Substitutions in a minibinder against a fluoroquinolones export ATP-binding protein

A tyrosine on a β-strand near the target's C terminus stood out at this site: its backbone paired with a binder strand while its ring lay against a binder helix. The target was the fluoroquinolones export ATP-binding protein from Bacillota, possibly a single domain of it. All structures and binding effects described here were predicted by computation, and none was measured experimentally.

Target sequence: MLEHAGIIIEEPGYIRSLSGYRNLEYLYRITHKKDPAAIHSIMLKVGLDPQSRKKVCHYSLGMRQRLAIAQATMENQAILILDEPMNGLDKDGVAEMRKFFLEQKGMGKLILLASHNKDDIELLCDEVYEMDHGMLQKVTGD

Starting binder: GETRRERRERRRERRRARRAAQREARRILGDDPVPFDIGVLGASDVRDPEAIQRELRRAVREVERRRRRGRVSRRFANRLAALLLAALLALA

Predicted starting complex, target first:
Amino acid sequence: MLEHAGIIIEEPGYIRSLSGYRNLEYLYRITHKKDPAAIHSIMLKVGLDPQSRKKVCHYSLGMRQRLAIAQATMENQAILILDEPMNGLDKDGVAEMRKFFLEQKGMGKLILLASHNKDDIELLCDEVYEMDHGMLQKVTGD
Amino acid sequence: GETRRERRERRRERRRARRAAQREARRILGDDPVPFDIGVLGASDVRDPEAIQRELRRAVREVERRRRRGRVSRRFANRLAALLLAALLALA
């Protein structure tokens, strides 16, 4: 599997009784030495409170989506593969995440997003393709 | 700098890569009835596109292998493969 990719395709399997911070710490420590600053930083960047004790089972859909984005990006992955990354976010949340992804591009990352909402990707992405029955076609932005 | 022959060879390789990605997409996803859009951000800024392309091709094969062995859901595998194949097109 891609070693340098952060992936969101299905809802992540969080430990529901742990906080967002503890879930990210658990996953980060699989391959990295502990780094509370990295986890705190990414949580703040996605709009989550790293000191909150709130259990993930009590997260709103928008909070769970922000946690998934933090999880996919916390290891400074060179490639981000994101299925419906704006799902569950309100208007302000979408704008915040668009800005976050533009920052990730500025760091030299390759970012791939799947969406059924054309506005979510046309305003953000350099290239847009339509996948339909195995046919990938570049979309003209007229 | 790059020679004229090297530029011509690179263009042929890119065309082959694009055709290969389309064939794989049709083979893997031809029966998927739900259309969706894929956005690509940052493809033109990738430092070593050939290295990334090799990694992406390996990943497509691995995703399909895991799907056949029941290690991942069909939805997961199809979405991941689609995104990886679009990345190969964007880099080509």

The 92-residue binder met the target through three helices, a strand and adjoining loops. Substituted positions always belong to the binder. Each round was built on and compared with the baseline, the best design up to that point.

Round 1. V to T at position 63 and L to F at position 85 left computed binding about level, and the starting design remained the baseline. Neither residue at 63, in helix 2, had a stable target partner. Both residues at 85, in helix 3, only grazed target L136.

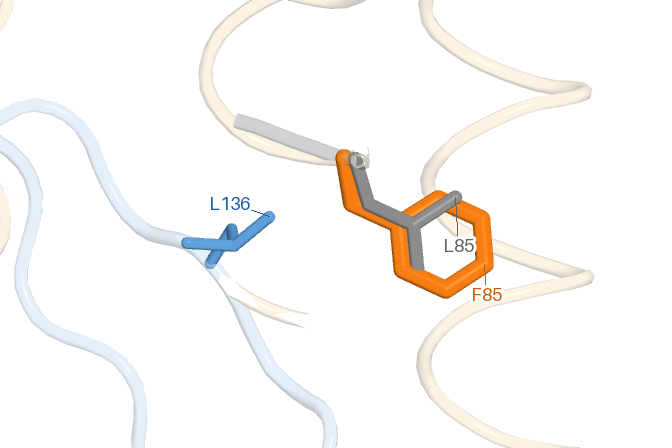
L to F at position 85 beside target L136, with the old side chain in gray, the new one in orange and the target in blue. The close-ups each come from a single predicted structure, whose polar contacts are dashed; the text counts only contacts that most of the models share.

Round 2. With G to I at position 39 and V to T at position 63, predicted binding was much weaker. On the binder strand, I39 kept the backbone hydrogen bond to target L113 and reached target I121, while binder T63 brushed target M1. Because T63 had been tolerated in round 1, isoleucine was the likelier cause, perhaps by crowding a space suited to glycine.

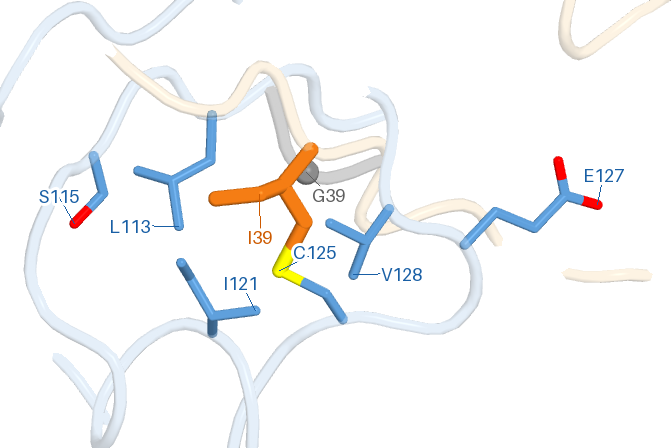
G to I at position 39 among target L113, I121, C125 and V128.

Round 3. L to F at position 29, P to T at position 33 and F to Y at position 76 made little difference to the modelled interface and were not retained. Each kept its predecessor's target partners: M131 and G134 for position 29 in helix 1, H133 marginally for loop position 33, and I9 and E10 for position 76 in helix 3.

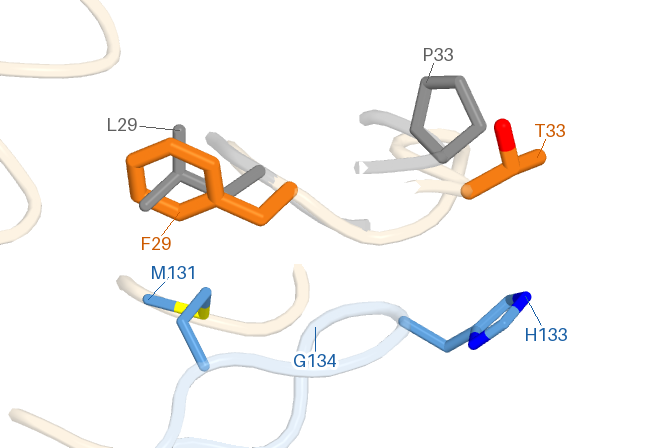
L to F at position 29 and P to T at position 33, with target M131, H133 and G134.

Round 4. After L to A at position 41 and L to F at position 85, computed binding was essentially unchanged, and the baseline stood. Binder L41 had nestled among target F101, K105, I111, L124 and C125. Alanine kept only the K105 contact and the backbone bond to I111, and binder F85 stayed peripheral. The contacts did not explain why the lost packing cost so little.

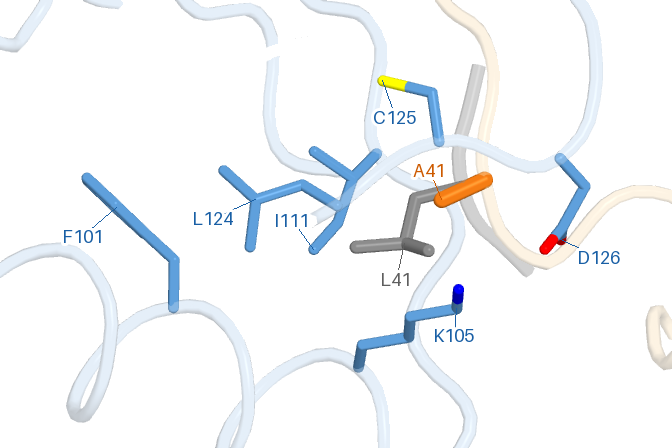
L to A at position 41 facing target F101, K105, I111 and L124.

Round 5. D to Y at position 37, L to F at position 84 and L to Y at position 89 improved the modelled interface, and all three entered the baseline. On the strand, D37 had formed a salt bridge with target K118 but sat near the like charge of target E130. Tyrosine kept the backbone bond to target S115 and lay against target H116, K118, V128, E130 and V139. In helix 3, F84 settled against target M1, L2, I7 and I81, where leucine had made little contact, and Y89 stayed on target Y129 and L136. Relieved repulsion and broader aromatic packing plausibly helped, although no substitution was tested alone.

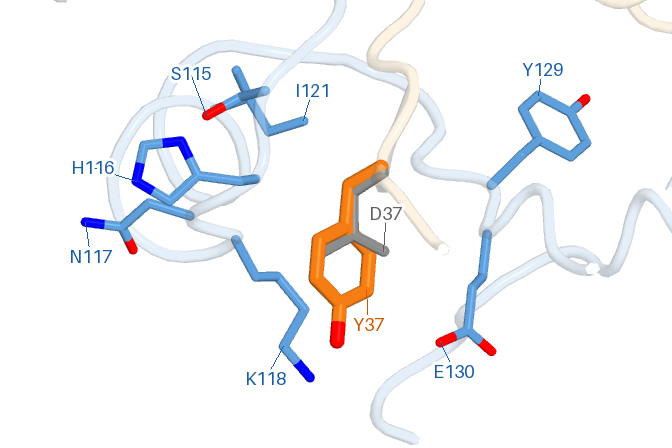
D to Y at position 37, with target S115, H116, K118 and E130.

Round 6. L to M at position 29, Y to H at position 37 and R to L at position 66 weakened predicted binding. Binder M29 preserved the leucine's contacts, but the smaller ring of H37 no longer reached target H116 or V139. In helix 2, L66 largely withdrew from target M1. Either loss could have contributed.

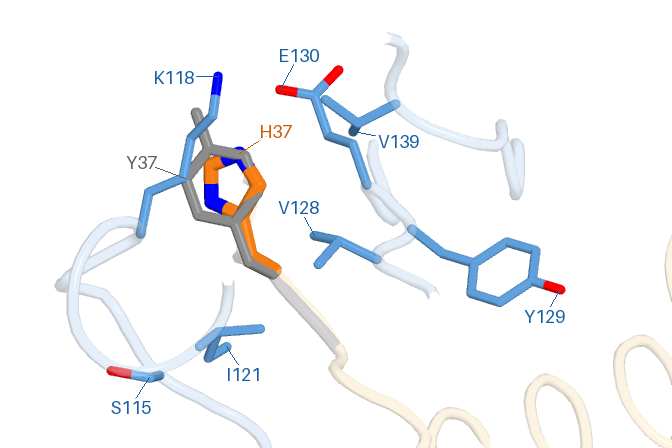
Y to H at position 37 near target K118, V128, E130 and V139.

Round 7. With A to I at position 25 and L to W at position 56, computed binding went down sharply. Binder I25 touched target G134 as well as M131, but neighbouring R26 lost its backbone bond to G134. In helix 2, positions 56 and 59 both lost contact with target L2. The larger side chains may have displaced their helices.

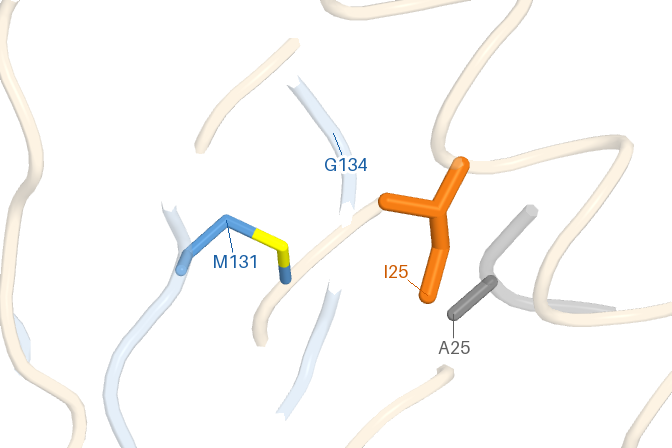
A to I at position 25 beside target M131 and G134.

Round 8. Q to R at position 22 and F to Y at position 76 gave stronger predicted binding, and both were carried forward. In helix 1, R22 kept the hydrogen bond to the backbone of target L136 but gave up the glutamine's contacts with target G134 and M135. Binder Y76 covered target I9 and E10, as phenylalanine had. These contacts offered no clear reason for the gain.

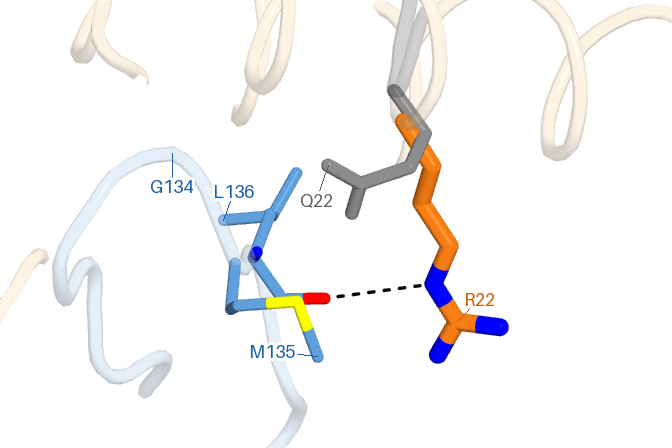
Q to R at position 22, with target G134, M135 and L136.

Round 9. Following A to R at position 82 and A to T at position 90, the modelled interface deteriorated severely. These helix 3 alanines had rested on target M131 and Y129, respectively, which their replacements only skimmed. Helix 1 also lost hydrogen bonds to target G134 and L136, possibly because arginine needed more room near M131.

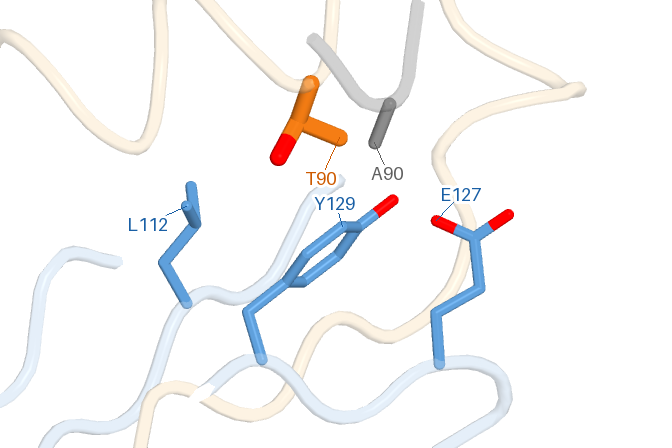
A to T at position 90 near target L112, E127 and Y129.

Round 10. R to H at position 75, F to I at position 84 and A to H at position 90 left predicted binding similar, so the baseline was kept. At 75, a hydrogen bond replaced the salt bridge to target D83, and binder I84 lost most of the phenylalanine's packing. Binder H90 gained contact with target E127 and a hydrogen bond to target Y129, which may have compensated.

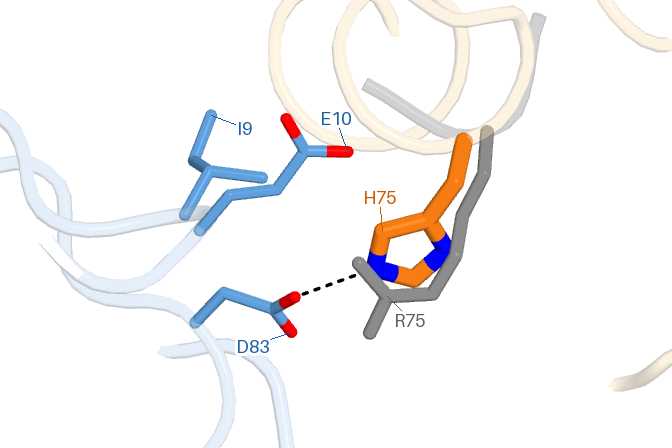
R to H at position 75, with target I9, E10 and D83.

Round 11. V to H at position 40, V to G at position 46 and R to S at position 75 sent computed binding far down. Binder H40 retained its backbone pairing but traded packing against target L112 and Y129 for E127. Loop position 46 let go of target L110, and position 75 lost its salt bridge to target D83. Both hydrophobic and electrostatic losses may have mattered.

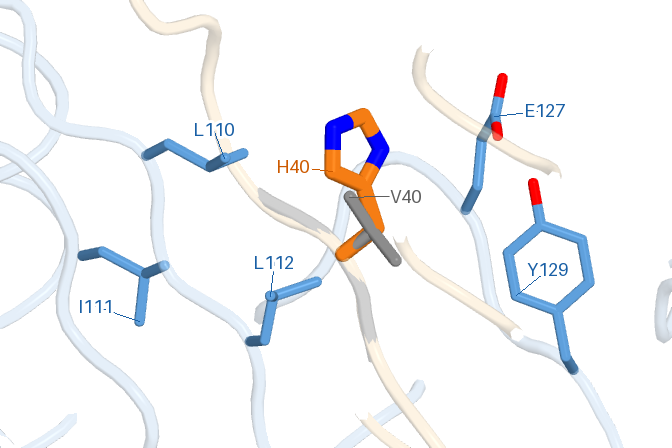
V to H at position 40 among target L112, E127 and Y129.

Round 12. With R to E at position 22, V to I at position 34 and P to V at position 35, computed binding held steady, and none was adopted. Binder E22 lost the hydrogen bond to target L136. In the loop before the strand, I34 remained marginal, while V35 added a backbone hydrogen bond to target H116 and contact with target E130, perhaps offsetting that loss.

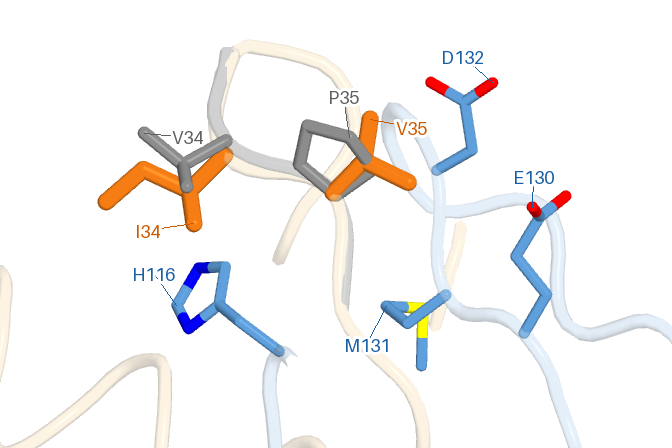
P to V at position 35 and V to I at position 34, with target H116, E130, M131 and D132.

Round 13. Y to P at position 37, L to A at position 41 and Y to I at position 89 made predicted binding much weaker. Proline, which lacks a backbone NH, lost the bond to target S115 along with the tyrosine's broad packing. Binder A41 again shed most of the leucine's contacts, whereas I89 remained on target Y129 and L136.

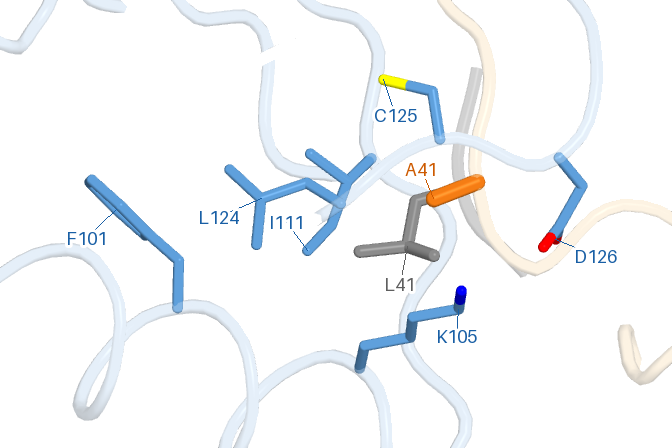
L to A at position 41, with target F101, K105, L124 and C125.

Round 14. When only Y to P at position 37 and L to A at position 41 were made, computed binding still fell steeply, so the change at 89 was not needed for a large drop. Here P37 bonded to the backbone of target S115 and touched target I121, but the tyrosine's packing was again absent. Since A41 had been tolerated on the earlier baseline of round 4, proline was the probable cause, though a joint effect remained possible.

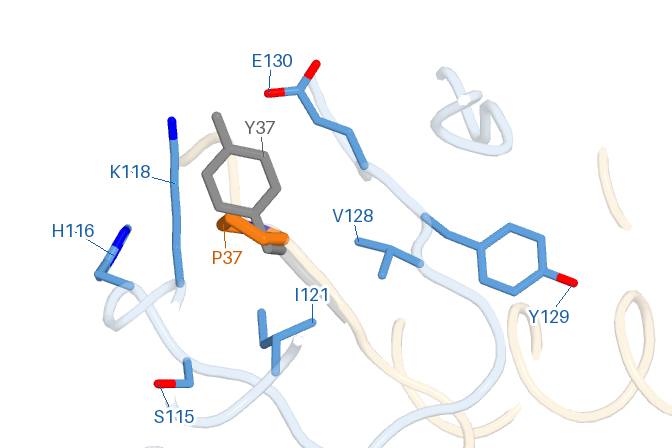
Y to P at position 37 near target S115, K118, I121 and E130.

Round 15. After Y to R at position 76, L to V at position 80 and L to M at position 83, all in helix 3, the modelled interface deteriorated. Binder R76 exchanged contact with target E10 for a salt bridge to target D83. The shorter V80 met target I81 instead of M1, I7 and I9, while binder M83 kept the leucine's partners and added target L82. Lost packing, together with hydrogen bonds lost from helix 1, may have outweighed the additions.

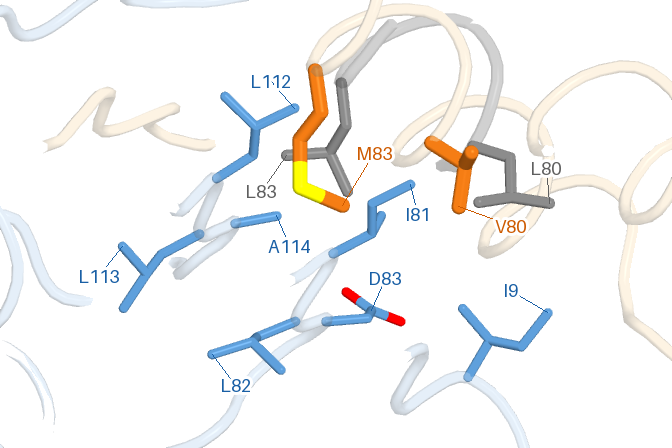
L to M at position 83 and L to V at position 80, with target I9, I81, L82 and L112.

Round 16. G to N at position 30, I to W at position 38 and L to I at position 41 greatly weakened predicted binding. Binder N30 stayed peripheral, W38 added contact with target A114, and binder I41 no longer reached target F101. Farther away, binder R75 lost its salt bridge. Losing F101 had been tolerated in round 4, so strain from the new side chains seemed a better explanation.

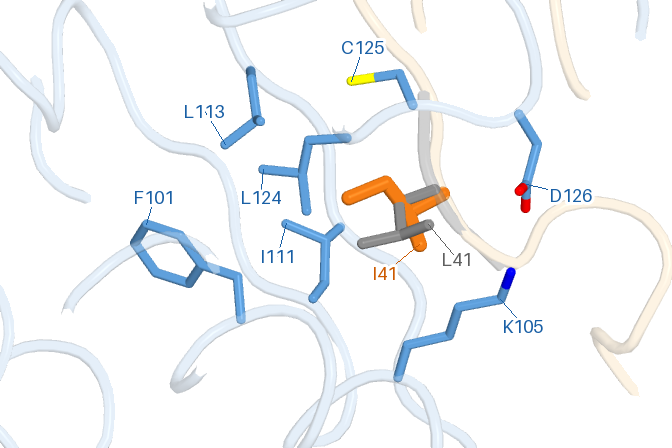
L to I at position 41 among target F101, K105, I111 and L124.

Round 17. With R to H at position 22 and G to K at position 42, computed binding dropped markedly. Both kept their hydrogen bonds, to target L136 and D126, and added packing against target L136 and L110, respectively. However, binder R26 and S73 lost their bonds to target G134 and E10. The loop after the strand may have needed glycine's flexibility, but that substitution was not isolated.

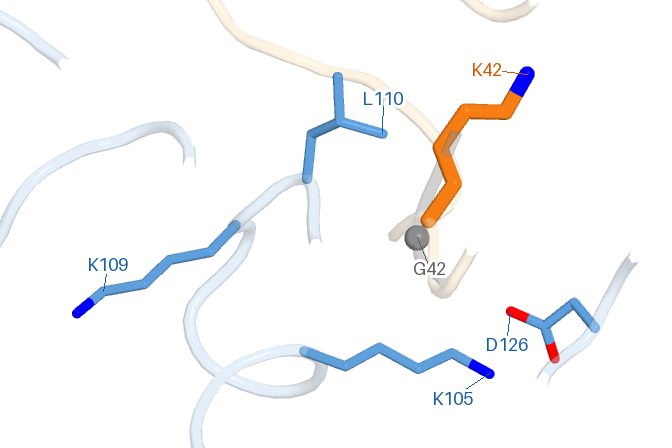
G to K at position 42 near target K105, K109, L110 and D126.

The best design was that of round 8, with far stronger predicted binding than the starting binder. It carried Y37, F84 and Y89 from round 5, together with R22 and Y76.

Final binder: GETRRERRERRRERRRARRAARREARRILGDDPVPFYIGVLGASDVRDPEAIQRELRRAVREVERRRRRGRVSRRYANRLAALFLAALYALA

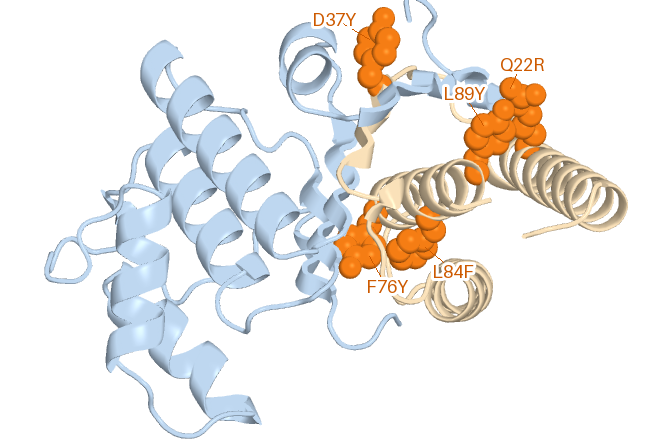
The final complex, with the target in pale blue, the binder in pale orange and side chains that differ from the start as orange spheres.

Overall, the predictions favored a binder strand at positions 36 to 41 whose backbone paired with target I111 to S115 on one side and D126 to M131 on the other. The best version had tyrosine at 37, spread across target K118, V128 and E130, followed by isoleucine at 38, glycine at 39 and hydrophobic valine at 40. Position 41 accepted alanine in the starting design. Helix 3 supplied leucines at 80 and 83 and aromatic rings at 76, 84 and 89 for largely nonpolar surfaces, with arginines at 75 and 79 facing target D83. Small alanines at 25 and 82 fitted against target M131, while helix 1 bonded to the backbone of target G134 and L136.

The predictions disfavored designs with proline at 37, added bulk at 25, 38, 39, 42, 56 or 82, or reduced hydrophobic contact at 40, 46 and 80. Because every round combined substitutions, these preferences for individual positions remained inferences.